# Fitting a minibinder to the loops of a DUF1499 protein

An exposed loop can present oily side chains right beside polar backbone groups. A binder has to cover the first while replacing the hydrogen bonds that the second made with water. That was the problem posed by a loop-rich, phenylalanine-bearing site on a DUF1499 domain-containing protein from Pseudomonadota.

Target sequence: MLAMNTSSAELPACPDSPNCVSSQATDERHRIDPLAFSGSPGEALARLKRAVLSEPRMTIVAEEGAYLQCEARSLIFRFVDDLAFQLDAAQGVIHVRSASRTGHSDFGVNRRRVERIRQAFSQQQ

The starting design, a helical minibinder of 84 residues: QITPEDRERFFRVVDAGREASAEELPAVIAELAEFAEKYPGQLPLIILDQAAEEHADDSPEVQRRAIREALRRLKREARRRLAQ

Here is the predicted structure of the unmutated complex.
Amino acid sequence: MLAMNTSSAELPACPDSPNCVSSQATDERHRIDPLAFSGSPGEALARLKRAVLSEPRMTIVAEEGAYLQCEARSLIFRFVDDLAFQLDAAQGVIHVRSASRTGHSDFGVNRRRVERIRQAFSQQQ
Amino acid sequence: QITPEDRERFFRVVDAGREASAEELPAVIAELAEFAEKYPGQLPLIILDQAAEEHADDSPEVQRRAIREALRRLKREARRRLAQ
Repeated sequence: MLAMNTSSAELPACPDSPNCVSSQATDERHRIDPLAFSGSPGEALARLKRAVLSEPRMTIVAEEGAYLQCEARSLIFRFVDDLAFQLDAAQGVIHVRSASRTGHSDFGVNRRRVERIRQAFSQQQ
Repeated sequence: QITPEDRERFFRVVDAGREASAEELPAVIAELAEFAEKYPGQLPLIILDQAAEEHADDSPEVQRRAIREALRRLKREARRRLAQ
């Protein structure tokens, strides 16, 4: 069982496979920028939820405090990618991890989805 | 683990899909879905999902052409992966 650190802002590390991106990863293959925000953490979380739900076949599966967990499913074969977000109010960012459950390469799907979510998030405020 | 028999069948299905008519293509996709279920994570079938999603708003003819191109890419990538 993976240990989920929902209280101190650390999301699970990426595995060795390239089908994972994380704003807390240090290597270029897995690294992606966190979502920057200003203003109220509560308003930022509301914006995040709207941005996440703008993606096709996205479901919010857990929500607690500054933490959000989602699942995205592919169109034909219904492969699942897991997304997790952790807001860090002190740094003014929302950390993100997006990873496929199976396979090795996702051909950039997880990175592109996070970048689309970032775009939607920034356009809403 | 994918068996030698299923590996050979997979490539026959992919080849059939590249030459399939509009009426035949759904059956090819259904058979590929059986492989995805039987051998999760072992075949790069996401390539087809990507193509379908990129062309979801295009005409049926453009969509079919994109799927055929994606089947070509799928064959190449699957051969590389299964050769290891």

All structures and binding changes here were computed, and none was measured. Each step made substitutions in the incumbent, the best binder up to that point, and was judged against it.

## The central helix

Step 1 made I46L in helix 3, and predicted binding went up. Isoleucine had rested against the target's F79 and F107. Leucine kept both and also reached the target's D106, although binder E77 lost touch with F107. Moving the branch one carbon farther from the backbone probably improved the fit. L46 was carried forward.

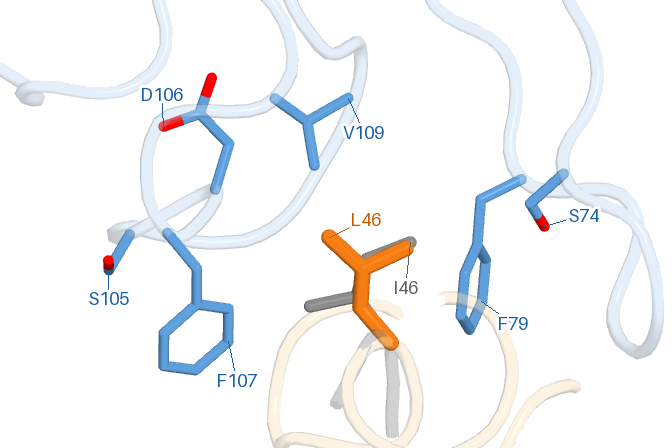
I46L near target F79, D106 and F107, with the old side chain gray, the new one orange and target residues blue. In every panel, a dashed line is a polar contact in that particular model; some don't hold up in repeat predictions, and the text doesn't count them.

With D49E, in step 2, binding was predicted to be compromised. The aspartate hydrogen-bonded to the target's S74 and to the backbone of its L75, I76 and F77. Glutamate preserved all of this and added contact with target F79, while binder Q50 came away from target V109. The longer side chain may have reached the same partners only with some strain. D49 stayed.

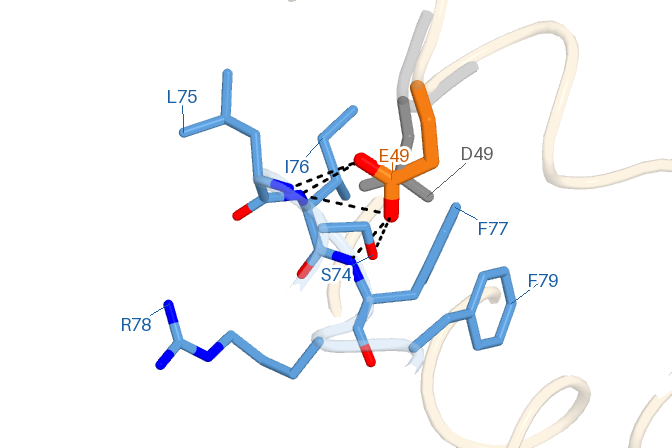
D49E beside the target stretch from S74 to F79.

Step 3 tried L46Y, and the target was expected to be held more weakly. Tyrosine still met the target's F79 and F107 but gave up D106. A rigid ring with a polar tip apparently suited this spot less well than leucine, which remained.

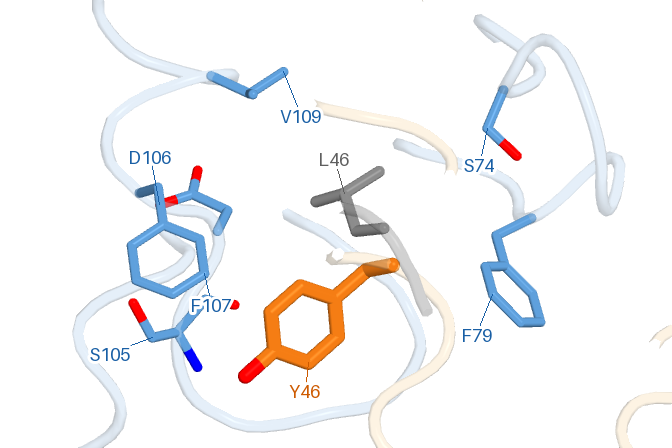
L46Y with target F79, D106 and F107.

## Around the target's F77 and F79

Step 4 combined R12A/A33G, and modelled binding rose. Position 12, in helix 1, had no lasting contact with the target either way. In helix 2, A33 had leaned on the target's F77, which glycine only grazed. Meanwhile binder I29 picked up F77, D49 reached target F79 and E53 drew against target R57. Losing a methyl group may have let the surfaces settle differently, but neither substitution was tested alone. Both entered the incumbent.

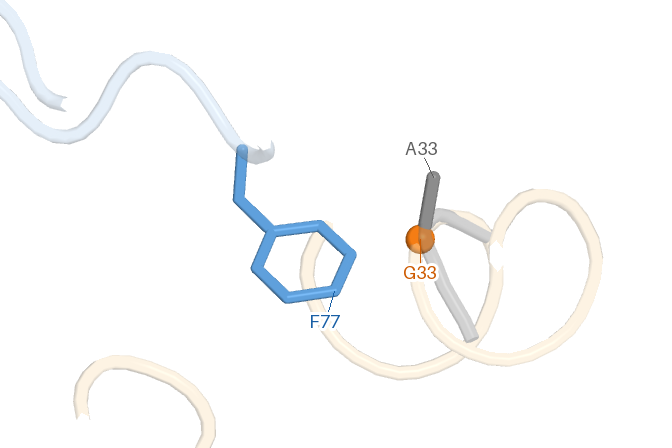
A33G next to target F77.

When step 5 made L46F/E53Q, predicted binding was badly compromised. Before the change, L46 lay against the target's F79, D106 and F107, while E53, also in helix 3, formed a salt bridge with target R57 and a hydrogen bond to the backbone of target L75. The variant could not be placed reliably. Added bulk, lost charge or both could have been responsible, and the pair was dropped.

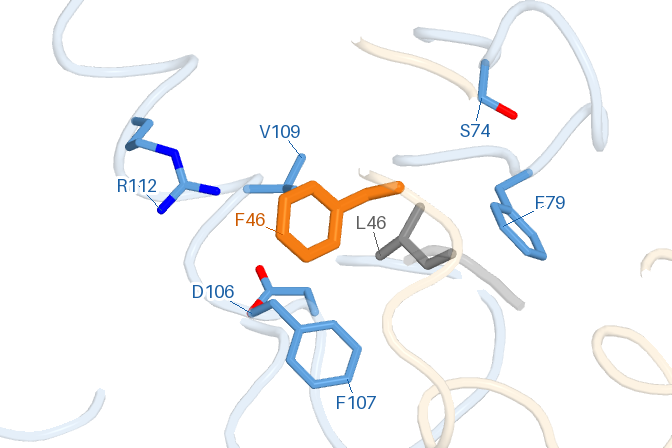
L46F, part of L46F/E53Q, among target F79, D106, F107 and V109.

L45H, in step 6, left the target far more weakly held in the model. This helix 3 leucine had spanned the target's F77 and F79, and with histidine no trustworthy arrangement of the complex emerged. Its polar ring nitrogens were probably costly to bury against phenylalanines. The leucine was retained.

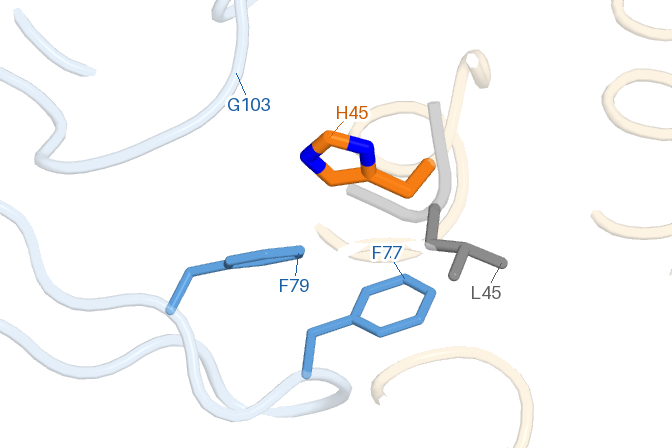
L45H with target F77, F79 and G103.

## The flanks of the site

Step 7 made Q50I in helix 3, and predicted binding went up sharply. Glutamine and isoleucine touched the same target residues, F107 and V109, and binder D49 actually lost its contact with target F79. The gain therefore seemed to come from chemistry, with a hydrocarbon replacing a polar amide against a nonpolar surface. I50 joined the incumbent.

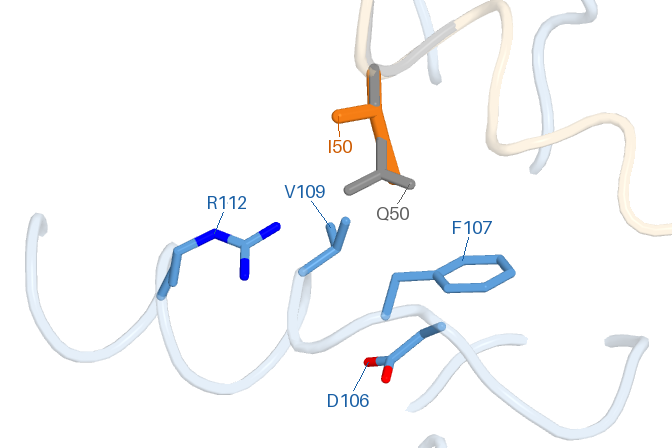
Q50I facing target F107 and V109.

With G41R in step 8, computed binding suffered. The glycine, in the loop before helix 3, had only brushed the target's T102 and G103. Arginine settled against G103 and binder A36 gained target F77, but E53 lost its close packing with target R57. The loop may have needed glycine's flexibility, though the contacts gave no clear explanation. G41 was kept.

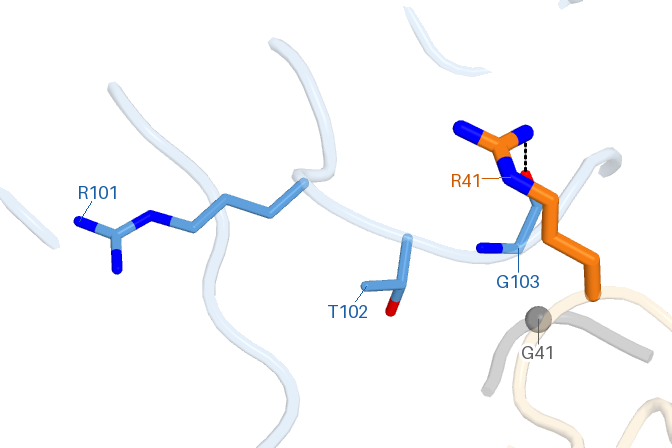
G41R alongside target R101, T102 and G103.

Step 9 applied L45H to the incumbent that now carried I50, and the predicted hold on the target weakened. This time the complex could be modelled, with histidine touching the target's F77 and F79 just as leucine had. Reaching the same neighbours was apparently not enough for a more polar side chain, so L45 stayed.

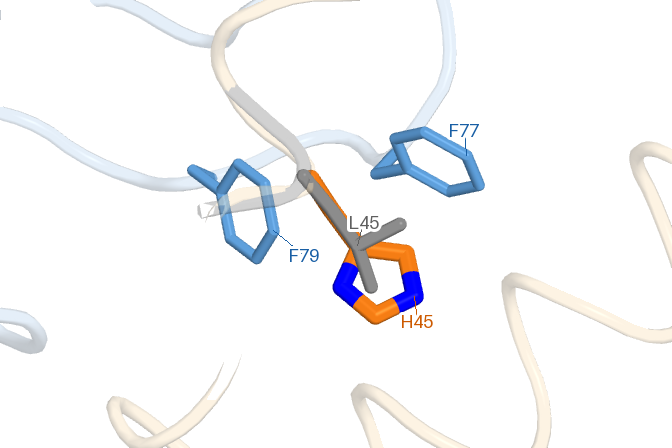
L45H against target F77 and F79.

Step 10 made R73D in helix 4, and predicted binding stayed about where it was. Neither side chain engaged the target consistently, which probably explained why reversing the charge mattered so little. The incumbent kept its arginine.

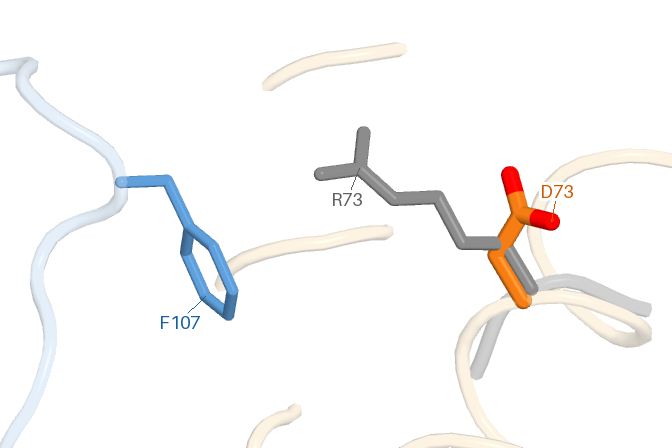
R73D shown with target F107.

## The hydrophobic face and its polar edge

With L46G/I50Q, in step 11, binding was predicted to be severely impaired. Glycine lost the target's D106 and scarcely reached its F79 and F107, while glutamine kept F107 but let go of target V109. Both substitutions removed nonpolar surface, and glycine may also have loosened the helix. Since I50Q undid the large gain of step 7, the loss could not be pinned on glycine alone. Neither was adopted.

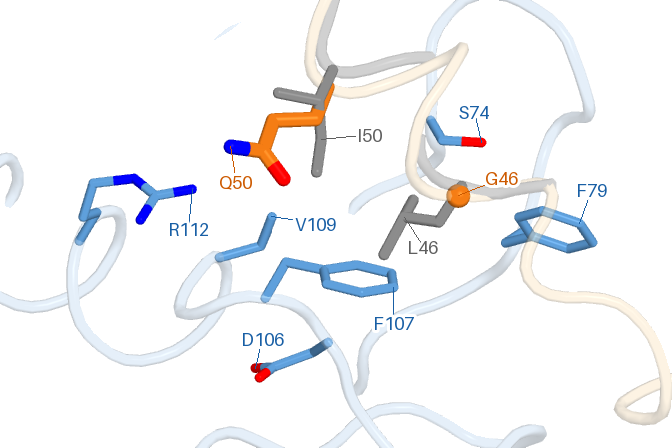
L46G/I50Q with target F79, D106, F107 and V109.

Step 12 introduced L48K in helix 3, and the computed grip on the target became much weaker. Leucine had sat against the target's F77, whereas the lysine variant had no dependable bound position. A charge was probably hard to accommodate beside that ring, or within the binder's own packing. L48 remained.

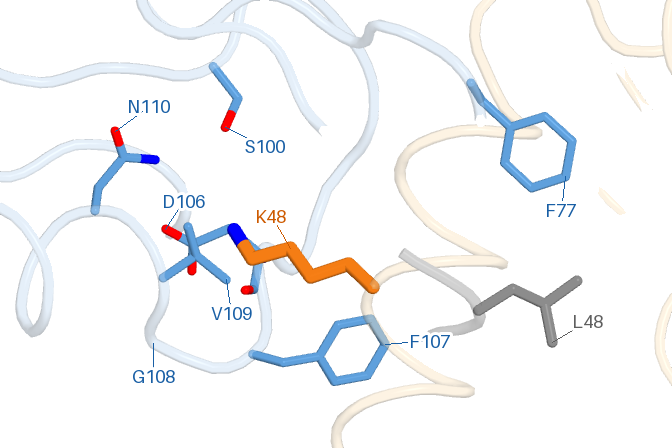
L48K laid onto the earlier design's pose, with target F77, F107 and V109.

Step 13 made L46S, and predicted binding went down. Serine retained the target's F79 but no longer reached its D106 or F107. Taken with isoleucine and tyrosine, this suggested that the position needed both nonpolar bulk and leucine's particular shape. The incumbent was unchanged.

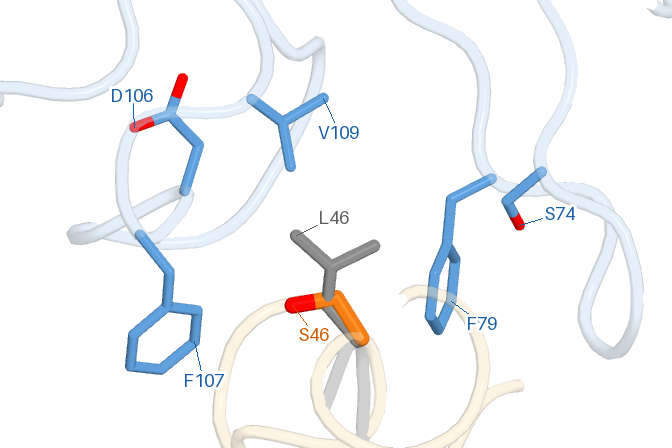
L46S near target F79, D106 and F107.

With D49F, in step 14, modelled binding deteriorated greatly. No credible complex was found, so there were no new contacts to inspect. Phenylalanine could not supply the aspartate's hydrogen bonds to the target's S74 and loop backbone, and it may have crowded the loop as well. D49 was retained.

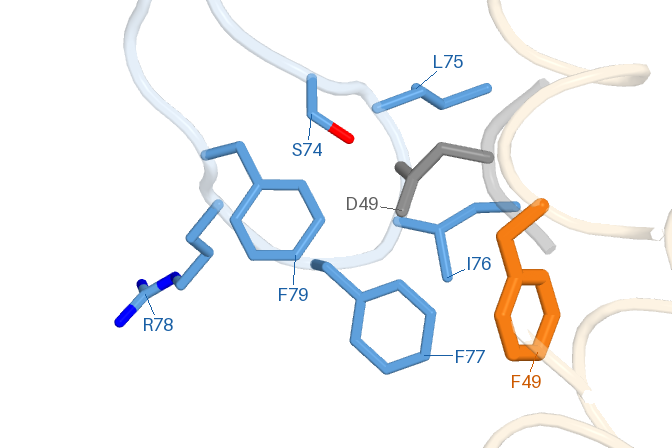
D49F beside target S74, L75, I76 and F77.

Step 15 tried L45E, and the target was expected to be held far less tightly. Like leucine, glutamate touched the target's F77 and F79, but it brought a carboxylate to a nonpolar patch. As with histidine, the cost of shedding water was the likely problem. L45 stayed.

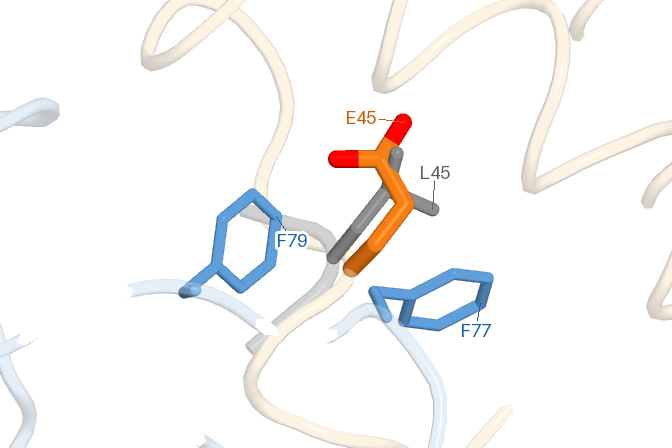
L45E with target F77 and F79.

Step 16 made L32M in helix 2, and predicted binding fell. Methionine preserved leucine's contact with the target's F77, yet binder E53 lost its packing against target R57 and L75, along with its hydrogen bond to the L75 backbone. A small shift at F77 may have travelled along the loop. L32 was kept.

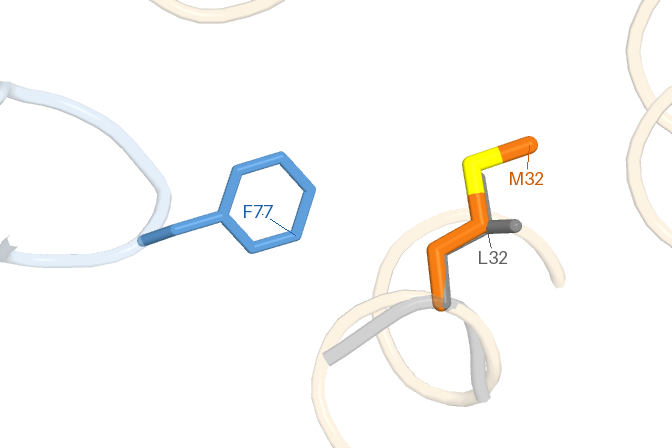
L32M next to target F77.

## The whole interface

The best design carried R12A/A33G/I46L/Q50I. It was predicted to bind far better than the starting design, and its interface was modelled with confidence.

Final sequence: QITPEDRERFFAVVDAGREASAEELPAVIAELGEFAEKYPGQLPLLILDIAAEEHADDSPEVQRRAIREALRRLKREARRRLAQ

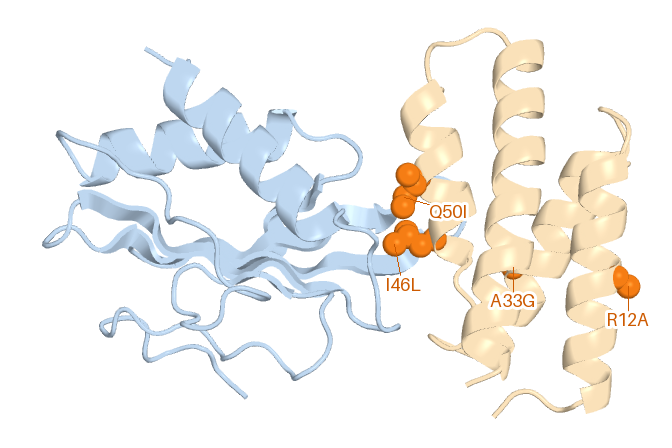
The final complex, with the target pale blue, the binder pale orange and the side chains that differ from the start as orange spheres.

## What this target wants

The predictions favored aliphatic side chains over the target's phenylalanines, with binder helix 3 carrying most of the interface. Binder I29, L32, L45 and L48 surrounded target F77, L45 and L46 covered F79, and L46 and I50 lay against F107, with I50 extending to V109. Leucine was preferred at 32, 45, 46 and 48, and isoleucine over glutamine at 50.

At the polar edge, the predictions favored a short aspartate at binder position 49 to hydrogen-bond with the target's S74 and loop backbone. Binder E53 paired with target R57 and the L75 backbone, although its contribution was never isolated.

The choices to avoid, by these predictions, were polar or charged side chains at binder positions 45 and 48, tyrosine or serine at 46, a longer or aromatic residue at 49, methionine at 32 and arginine in place of the loop glycine at 41.